Scientist: How does a small protein grip a stretch of strand and loop where charged side chains, aromatic rings and exposed backbone lie side by side? That is the problem at this site on the flagellar assembly factor FliW, from an unclassified Candidatus Epulonipiscium.

The target sequence is: MFFVILIINFLISKRKDPVMQKIIRFNKGILGFEQYKDYLILEDESNGLYYLQVKEEPRIEFIILEPSLFKIHYDPEIHEDYFNDVQATSVDELVMYVIVKLAKNENDITVNMQAPLLINANKRLGTQVIVEGDKYKTREKLKYLLGGVLC

The starting minibinder, of 90 residues, is: MELELDEGALTAEAARALEDGGPLTPDQRRLVSRPELNRYIRRALAEARAGDPRRPVRISARQILDGVDYIVRILVADGRAALTVIRIRR

Backbone model:
Amino acid sequence: MFFVILIINFLISKRKDPVMQKIIRFNKGILGFEQYKDYLILEDESNGLYYLQVKEEPRIEFIILEPSLFKIHYDPEIHEDYFNDVQATSVDELVMYVIVKLAKNENDITVNMQAPLLINANKRLGTQVIVEGDKYKTREKLKYLLGGVLC
Amino acid sequence: MELELDEGALTAEAARALEDGGPLTPDQRRLVSRPELNRYIRRALAEARAGDPRRPVRISARQILDGVDYIVRILVADGRAALTVIRIRR
């Protein structure tokens, strides 16, 4: 955990693009948390990690990463209805994140590559996508996605 | 028909930056070799060399290749180009 967080913090500091402190509406919710619709995207200044936090229940939050941090090409196939869910009119307004599941052993930290978050930053709408096919898994090891950088 | 595609237009610098994330598939290479994306990639690499290395340069473009809709996203930072290709299924 600590070592991977340091690597992630380094990578995030190079990519500091703010979508900070905006309320994002997930009309369909997030799997397992479907009753919660309003979320905040926050940066923890102490470690540089991004969080998606439930607005009405802040104790519920998810660590999120952009797939562009990874050493692999992320090539999901996404049904067009998800773009309609966020009222996409231009690709420039779209942001994509994946949810991280922490573990005590950093080698066991995983990323849900099957269910990315698609966010329209201009309209402040989000949806959780289930990508087509079986190419991507819900628990892909973060260390492999970062190219094995575990110094 | 992709009459204006120049599969050789991708500079060696851009190819190295993109292939840092692994080999490009033929479709990925066709997408990033399109003149407008290739120009944007070259500009983004030059901007990244000249500017603050902590500030990424982002490119997003909708492309249609062989009747298939794609969103191509490229993030350029630190001399690397991370590629995300989203295929939109109807």
């Amino acid at each position: 955990m600590f070592f991977v967080i340091l690597i992630i913090n380094f990578l995030i500091s190079k990519r500091k693009d703010p979508v900070m402190q905006k309320i994002i509406r997930f009309n369909k919710g997030i799997l397992g948390f479907e009753q919660y619709k309003d979320y905040l995207i926050l940066e923890d200044e102490s470690n540089g990690l991004y969080y998606l936090q439930v607005k009405e229940e802040p104790r519920i939050e998810f660590i999120i990463l952009e797939p562009s941090l990874f050493k692999i090409h992320y090539d999901p196939e996404i049904h067009e209805d998800y773009f309609n869910d966020v009222q996409a009119t231009s690709v420039d307004e779209l942001v994509m994140y994946v949810i991280v599941k922490l573990a005590k052993n950093e080698n066991d930290i995983t990323v849900n590559m099957q269910a990315p978050l698609l966010i329209n930053a201009n309209k402040r709408l989000g949806t959780q996508v289930i990508v087509e096919g079986d190419k991507y898994k819900t628990r892909e090891k973060l260390k492999y996605l970062l190219g094995g950088v575990l110094c | 028909m992709e009459l204006e595609l120049d599969e050789g237009a991708l500079t060696a610098e851009a190819a190295r930056a993109l292939e840092d994330g692994g080999p490009l598939t033929p479709d990925q290479r066709r997408l990033v070799s399109r003149p407008e994306l290739n120009r944007y990639i070259r500009r983004a690499l030059a901007e990244a060399r000249a500017g603050d290395p902590r500030r990424p340069v982002r490119i997003s473009a909708r492309q249609i290749l062989d009747g298939v809709d794609y969103i191509v996203r490229i993030l350029v930072a630190d001399g690397r180009a991370a590629l995300t290709v989203i295929r939109i299924r109807r």

Colleague: The binder lays its third strand along target residues Tyr74 to Glu80, with its other strands and its first two helices contributing nearby. Every structure and binding change here is computed rather than observed. Each design makes one mutation in the parent, meaning the best binder so far.

Scientist: Does Arg87 to Asn help or hurt?

Colleague: It is predicted to hurt. On the third strand, Asn keeps the backbone hydrogen bonds to target Pro76 and Ile78 and still rests against Glu77, but it cannot form arginine's salt bridge with that glutamate. The loss probably outweighs a new backbone hydrogen bond from binder Leu83 to target His73.

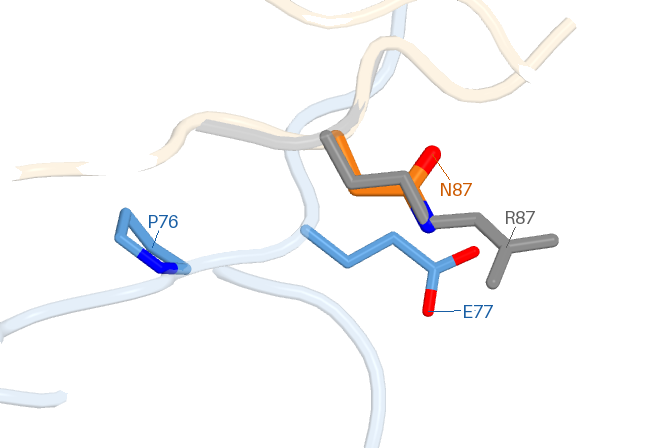
Arg87 to Asn, with the old side chain in gray, the new one in orange, and target Pro76 and Glu77 in blue. The close-ups each come from a single predicted structure, whose polar contacts are dashed; the discussion ignores those that don't recur across predictions.

Scientist: What is your verdict on Gly67 to Asp: a help, a hindrance, or neither?

Colleague: Neither, by prediction, so the parent stays. This loop position makes no lasting contact with the target as either glycine or aspartate.

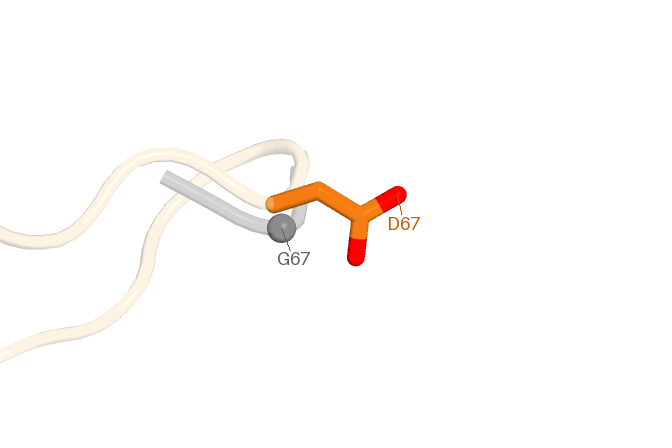
Gly67 to Asp, with no target residue near enough to draw.

Scientist: If we change Arg89 to Glu, does the binder hold on any differently?

Colleague: Yes, it is predicted to lose hold badly. Arg89, on the third strand, pairs its backbone with target Ile78 and Glu80, lies against Glu77 and forms a salt bridge with Glu132. The mutant has no reliable placement, plausibly because an acid is repelled by those glutamates.

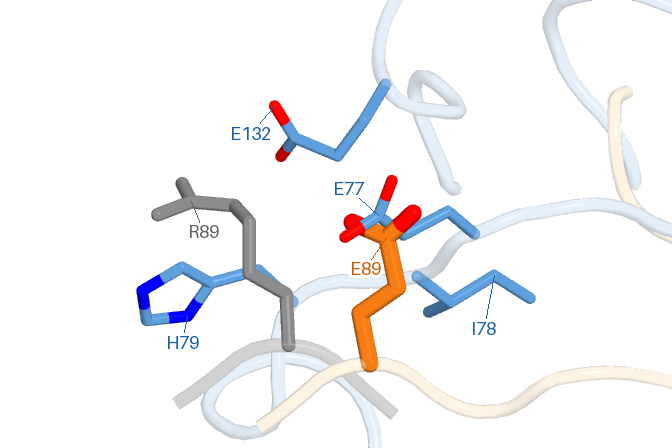
Arg89 to Glu, overlaid on the parent's pose, with target Glu77, Ile78, His79 and Glu132.

Scientist: Does Leu18 to Arg help or hurt?

Colleague: It hurts greatly in the prediction. Leu18, in the first helix, only grazes target His73, so that contact hardly explains why the mutant's docking becomes uncertain. A charge here may disturb the binder's own packing.

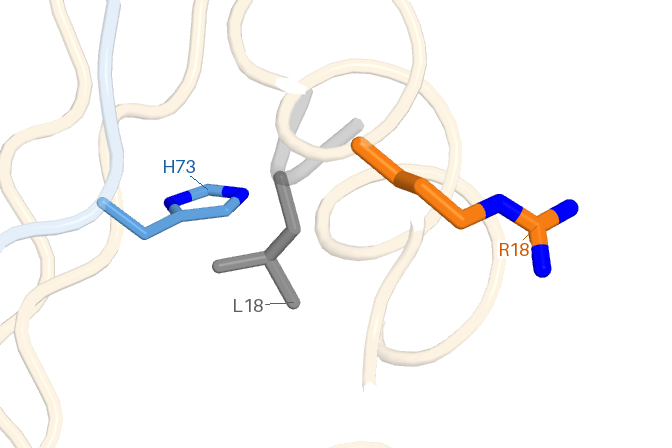
Leu18 to Arg, overlaid on the parent's pose, with target His73.

Scientist: Is Leu83 to Phe a help, a hindrance, or neither?

Colleague: A major predicted hindrance. Leu83 sits on the third strand against target His73, and with Phe no convincing complex emerges. Both are hydrophobic, so the larger, rigid ring may simply be a poor fit.

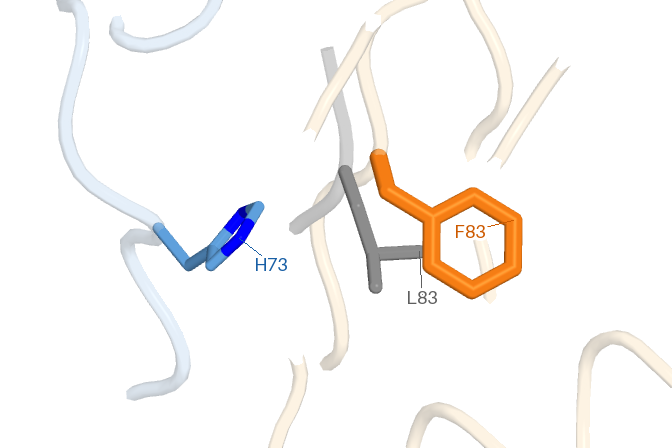
Leu83 to Phe, beside target His73.

Scientist: With Ile88 to Phe, does the grip change?

Colleague: Yes, the computed grip is far weaker. Ile88, also on the third strand, nestles against target Glu80 and Phe83. The mutant cannot be placed with confidence, which suggests that this space suits a compact branched side chain better than a ring.

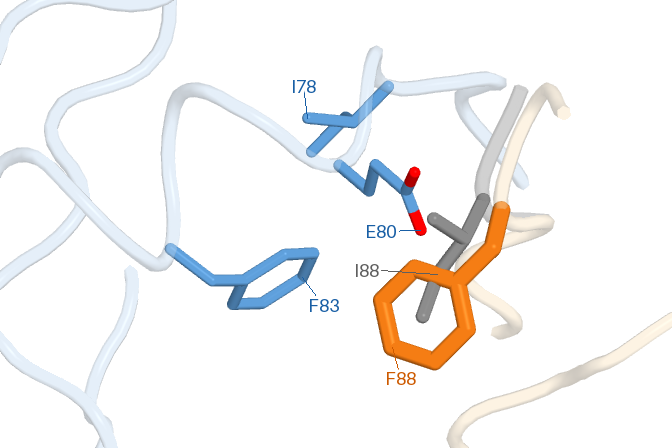
Ile88 to Phe, with target Ile78, Glu80 and Phe83.

Scientist: Does Leu83 to Asn help or hurt?

Colleague: It is expected to hurt severely, leaving no dependable binding arrangement. Asn is close to leucine in size but polar, so the packing against target His73 seems to need hydrophobic character as well as fit.

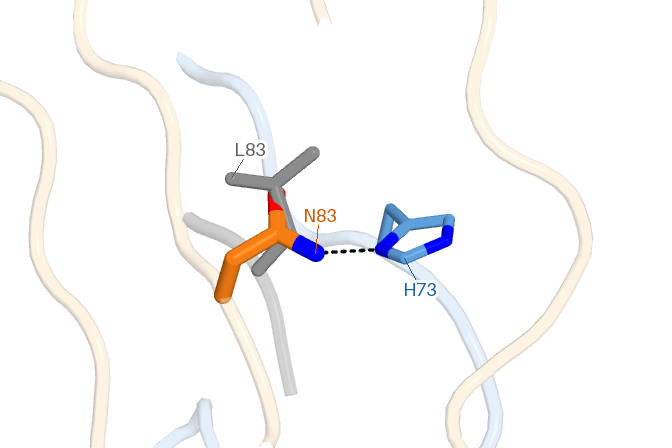
Leu83 to Asn, beside target His73.

Scientist: Your verdict on Arg54 to Gln?

Colleague: Neither help nor hindrance, as modelled. In its loop, Arg54 leans on target Lys14, whereas Gln merely brushes Ser13, Lys14 and Arg15. Contact between two positive residues may be worth little. The starting design remains the parent.

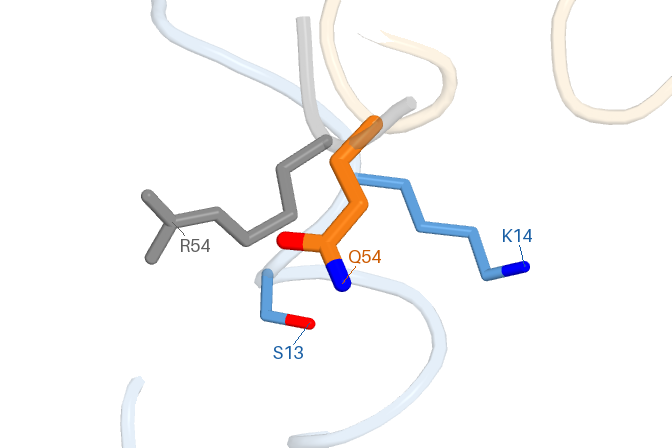
Arg54 to Gln, with target Ser13 and Lys14.

Scientist: If we swap Gln28 to Met, does the binder hold on differently?

Colleague: Yes, it is predicted to hold on far better, and this becomes the parent. Gln28, in the second helix, hydrogen-bonds to target Asp75, while Met lies against both His73 and Asp75. Elsewhere, binder Gly21 gains a backbone pairing with target Ile72, binder Arg62 meets target Val91, and binder Leu83 adds a backbone hydrogen bond to target His73. A flexible nonpolar chain beside the histidine ring may seat the whole binder more snugly.

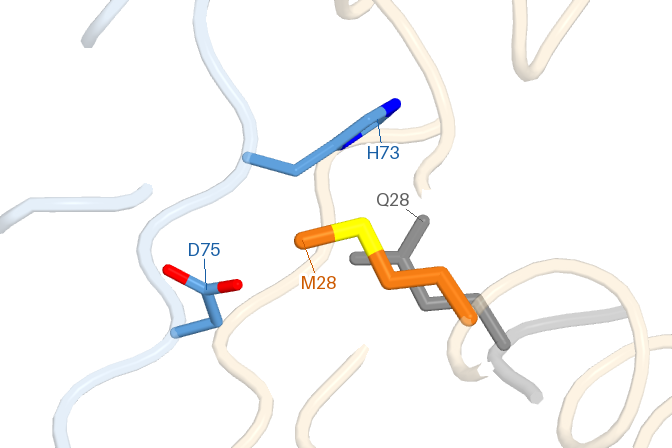
Gln28 to Met, with target His73 and Asp75.

Scientist: Does Asp78 to Val help or hurt?

Colleague: It hurts predicted binding a great deal. In this parent, the loop residue Asp78 forms a salt bridge with target Lys14, while Val finds no stable partner. Binder Gly21 also loses its pairing with target Ile72, and binder Arg80 leaves target Lys71. Both the charge and the loop's shape may matter.

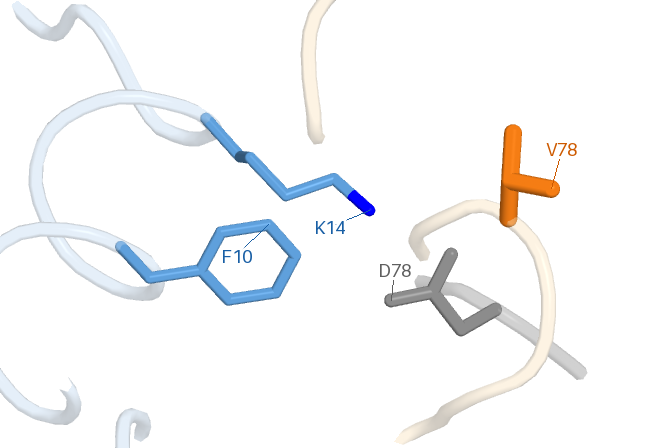
Asp78 to Val, with target Phe10 and Lys14.

Scientist: Would you call Arg73 to Phe a help, a hindrance, or neither?

Colleague: A predicted help, and it is carried forward. On the second strand, the arginine makes a salt bridge with target Glu66 and a hydrogen bond to the backbone of Leu94. Phe gives these up to press against Leu94, and binder Arg80 loses its packing with target Lys71. Covering a hydrophobic patch apparently repays those losses.

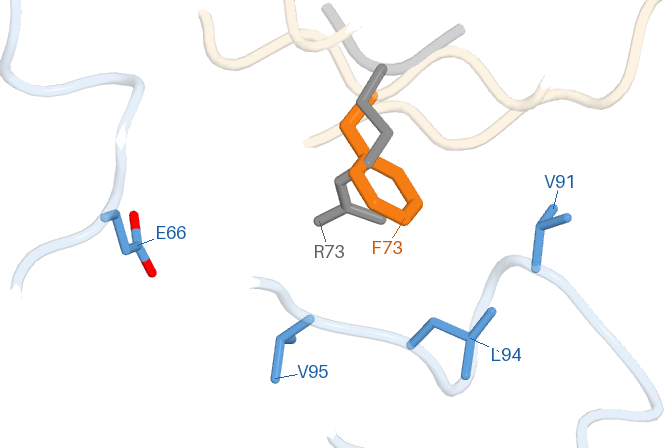
Arg73 to Phe, with target Glu66, Val91, Leu94 and Val95.

Scientist: Does Gly21 to Asn alter the hold on the target?

Colleague: Yes, the modelled hold improves, making this the parent. At the end of the first helix, Asn keeps glycine's backbone pairing with target Ile72, adds hydrogen bonds to the backbone of Phe70 and Ile72, and touches His73. Binder Arg80 loses its bonds to the backbone of target Ser68 and Phe70 but settles against Lys71 again. An amide can both donate and accept hydrogen bonds, which probably suits this loop's exposed backbone.

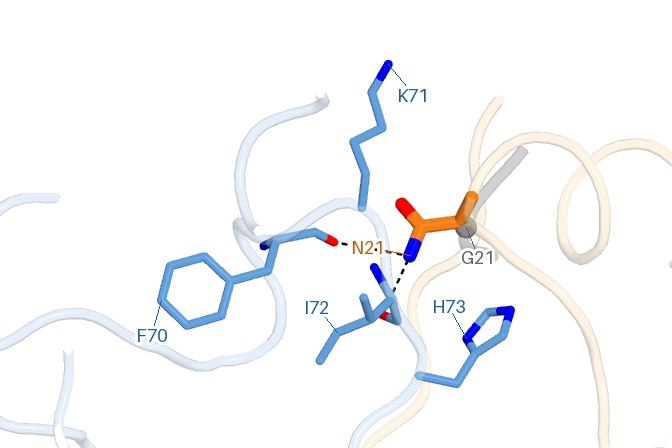
Gly21 to Asn, with target Phe70, Lys71, Ile72 and His73.

Scientist: Does Ala81 to Met help or hurt?

Colleague: Neither, in the prediction, so Ala stays. Either residue at this third-strand position only skims target His73, and the longer chain adds no contact.

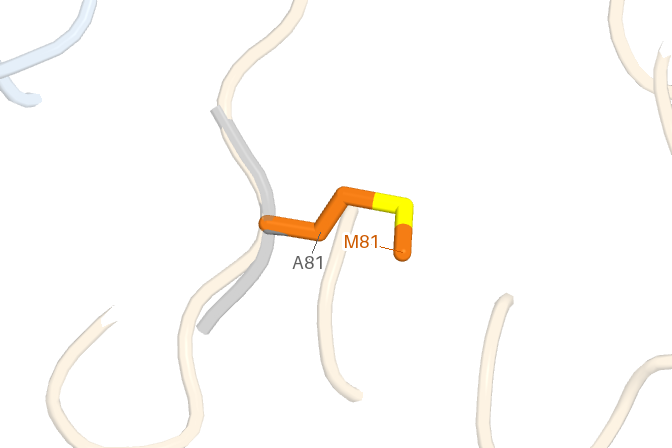
Ala81 to Met, with no target residue near enough to draw.

Scientist: What is the verdict on Val85 to Pro?

Colleague: No real predicted difference, and the parent is kept. Val85, on the third strand, pairs its backbone with target Tyr74 and rests on Asp75. Proline, which lacks a backbone NH, loses the pairing but keeps the Asp75 contact. New packing between binder Ile86 and target Pro76 may compensate.

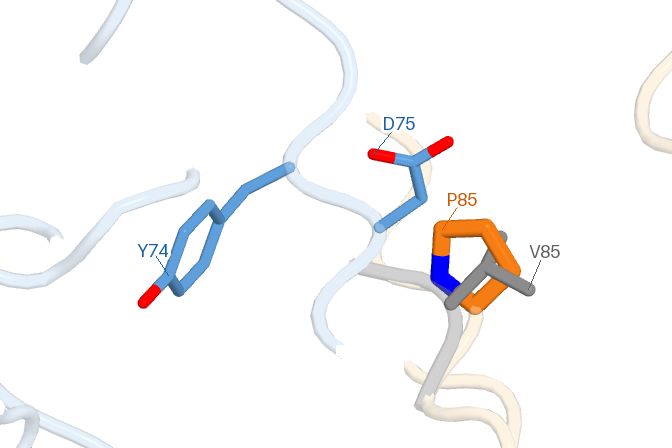
Val85 to Pro, with target Tyr74 and Asp75.

Scientist: If we change Leu83 to Arg, is the hold any different?

Colleague: Yes, it is computed to be much poorer, with no trustworthy docking. In this parent, Leu83 lies against target His73 and makes backbone hydrogen bonds with His73 and Tyr74. A long, charged side chain probably cannot fill leucine's close nonpolar space.

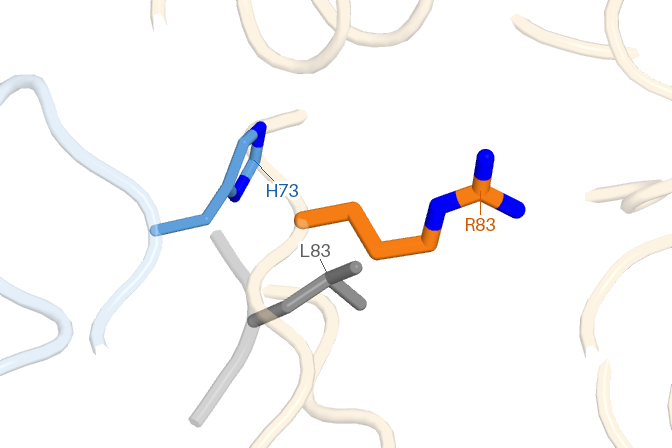
Leu83 to Arg, overlaid on the parent's pose, with target His73.

Scientist: Does Gly22 to Arg help or hurt?

Colleague: It is predicted to hurt badly. Arg keeps this loop's backbone hydrogen bond to target His73 and even adds packing with Lys71 and His73. However, binder Asn21 loses its hydrogen bonds to target Phe70 and Ile72. Glycine may permit the tight turn that positions its neighbour.

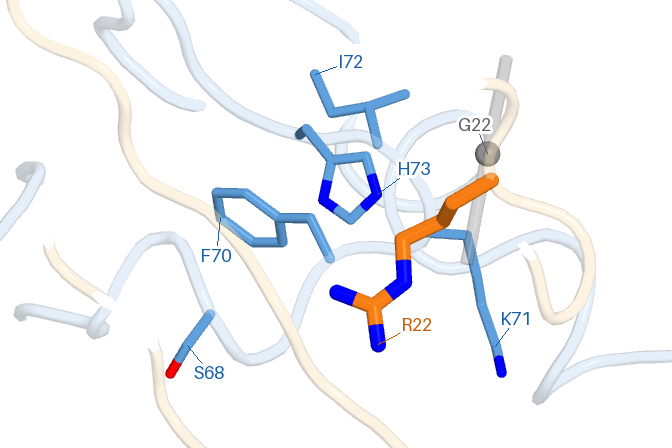
Gly22 to Arg, with target Ser68, Phe70, Lys71, Ile72 and His73.

Scientist: On the current parent, is Leu83 to Asn a help, a hindrance, or neither?

Colleague: Again a large predicted hindrance. Leucine engages target His73 and Tyr74, while Asn leaves the binder's position unresolved. The improvements nearby do not seem to make up for a polar residue here.

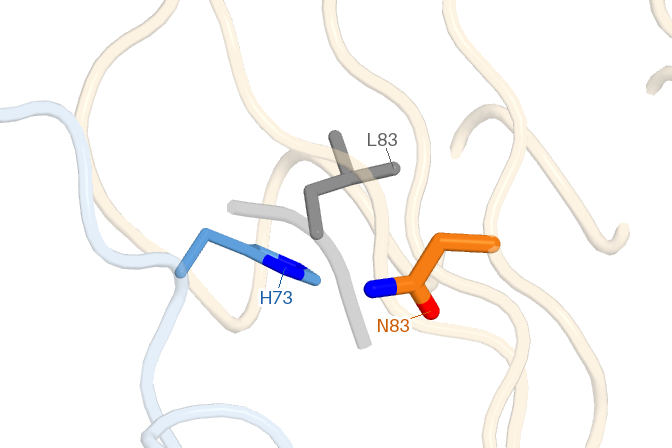
Leu83 to Asn, overlaid on the parent's pose, with target His73.

Scientist: With Ala81 to Ser, does the binder hold on differently?

Colleague: Yes, its expected hold drops sharply. The contacts don't explain it: both residues only graze target His73, and binder Ile86 even gains contact with target Pro76. Since Met is tolerated, the binder's own fold may need something nonpolar here.

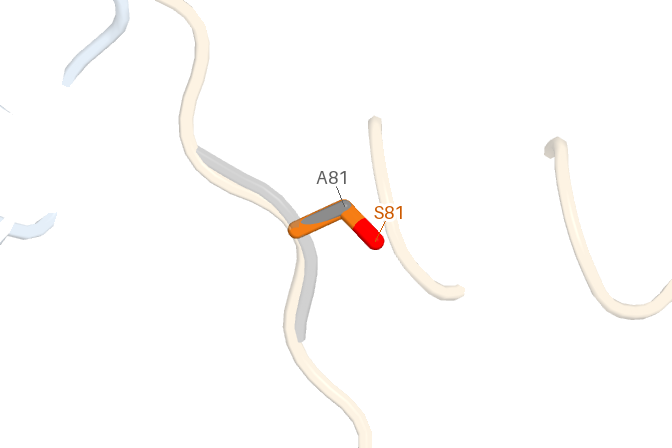
Ala81 to Ser, with the parent overlaid on the new pose and no target residue near enough to draw.

Scientist: Which design is best overall?

Colleague: The one combining Gln28 to Met, Arg73 to Phe and Gly21 to Asn. It is predicted to bind far better than the start, with a confidently modelled interface.

Its sequence is: MELELDEGALTAEAARALEDNGPLTPDMRRLVSRPELNRYIRRALAEARAGDPRRPVRISARQILDGVDYIVFILVADGRAALTVIRIRR

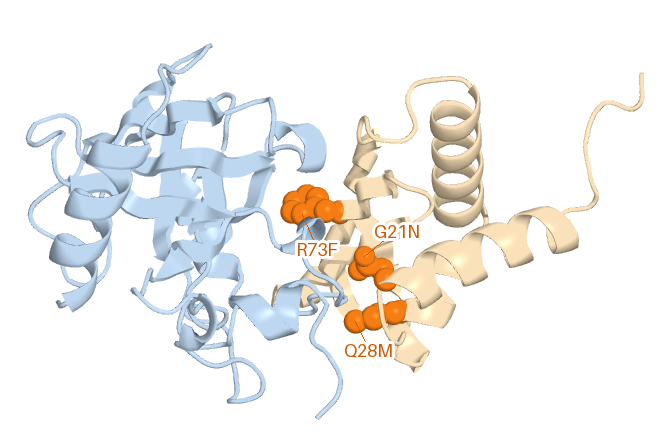
The whole final complex, with the target in pale blue, the binder in pale orange and the mutated side chains as orange spheres.

Scientist: So what does this target want from a binder?

Colleague: The predictions favor a strand that pairs with the target backbone from Tyr74 to Glu80 and brings positive charge to its glutamates. Binder Arg87, Arg89 and Arg90 meet target Glu77, Glu132 and Glu80, respectively. They also favor nonpolar side chains around target His73, supplied by binder Leu24, Met28 and Leu83. On the hydrophobic patch, binder Phe73 covers target Leu94, and binder Ile71 and Ile88 cover target Phe83. An amide at binder position 21, followed by glycine, bonds to the target loop's backbone.

Within the binder, the predictions argue against an acid at 89, Asn at 87, a ring at 88, Arg at 18 or 22, and aromatic, polar or charged replacements for Leu83. They also favor keeping Asp78 and a nonpolar residue at 81, even though position 81 scarcely reaches the target.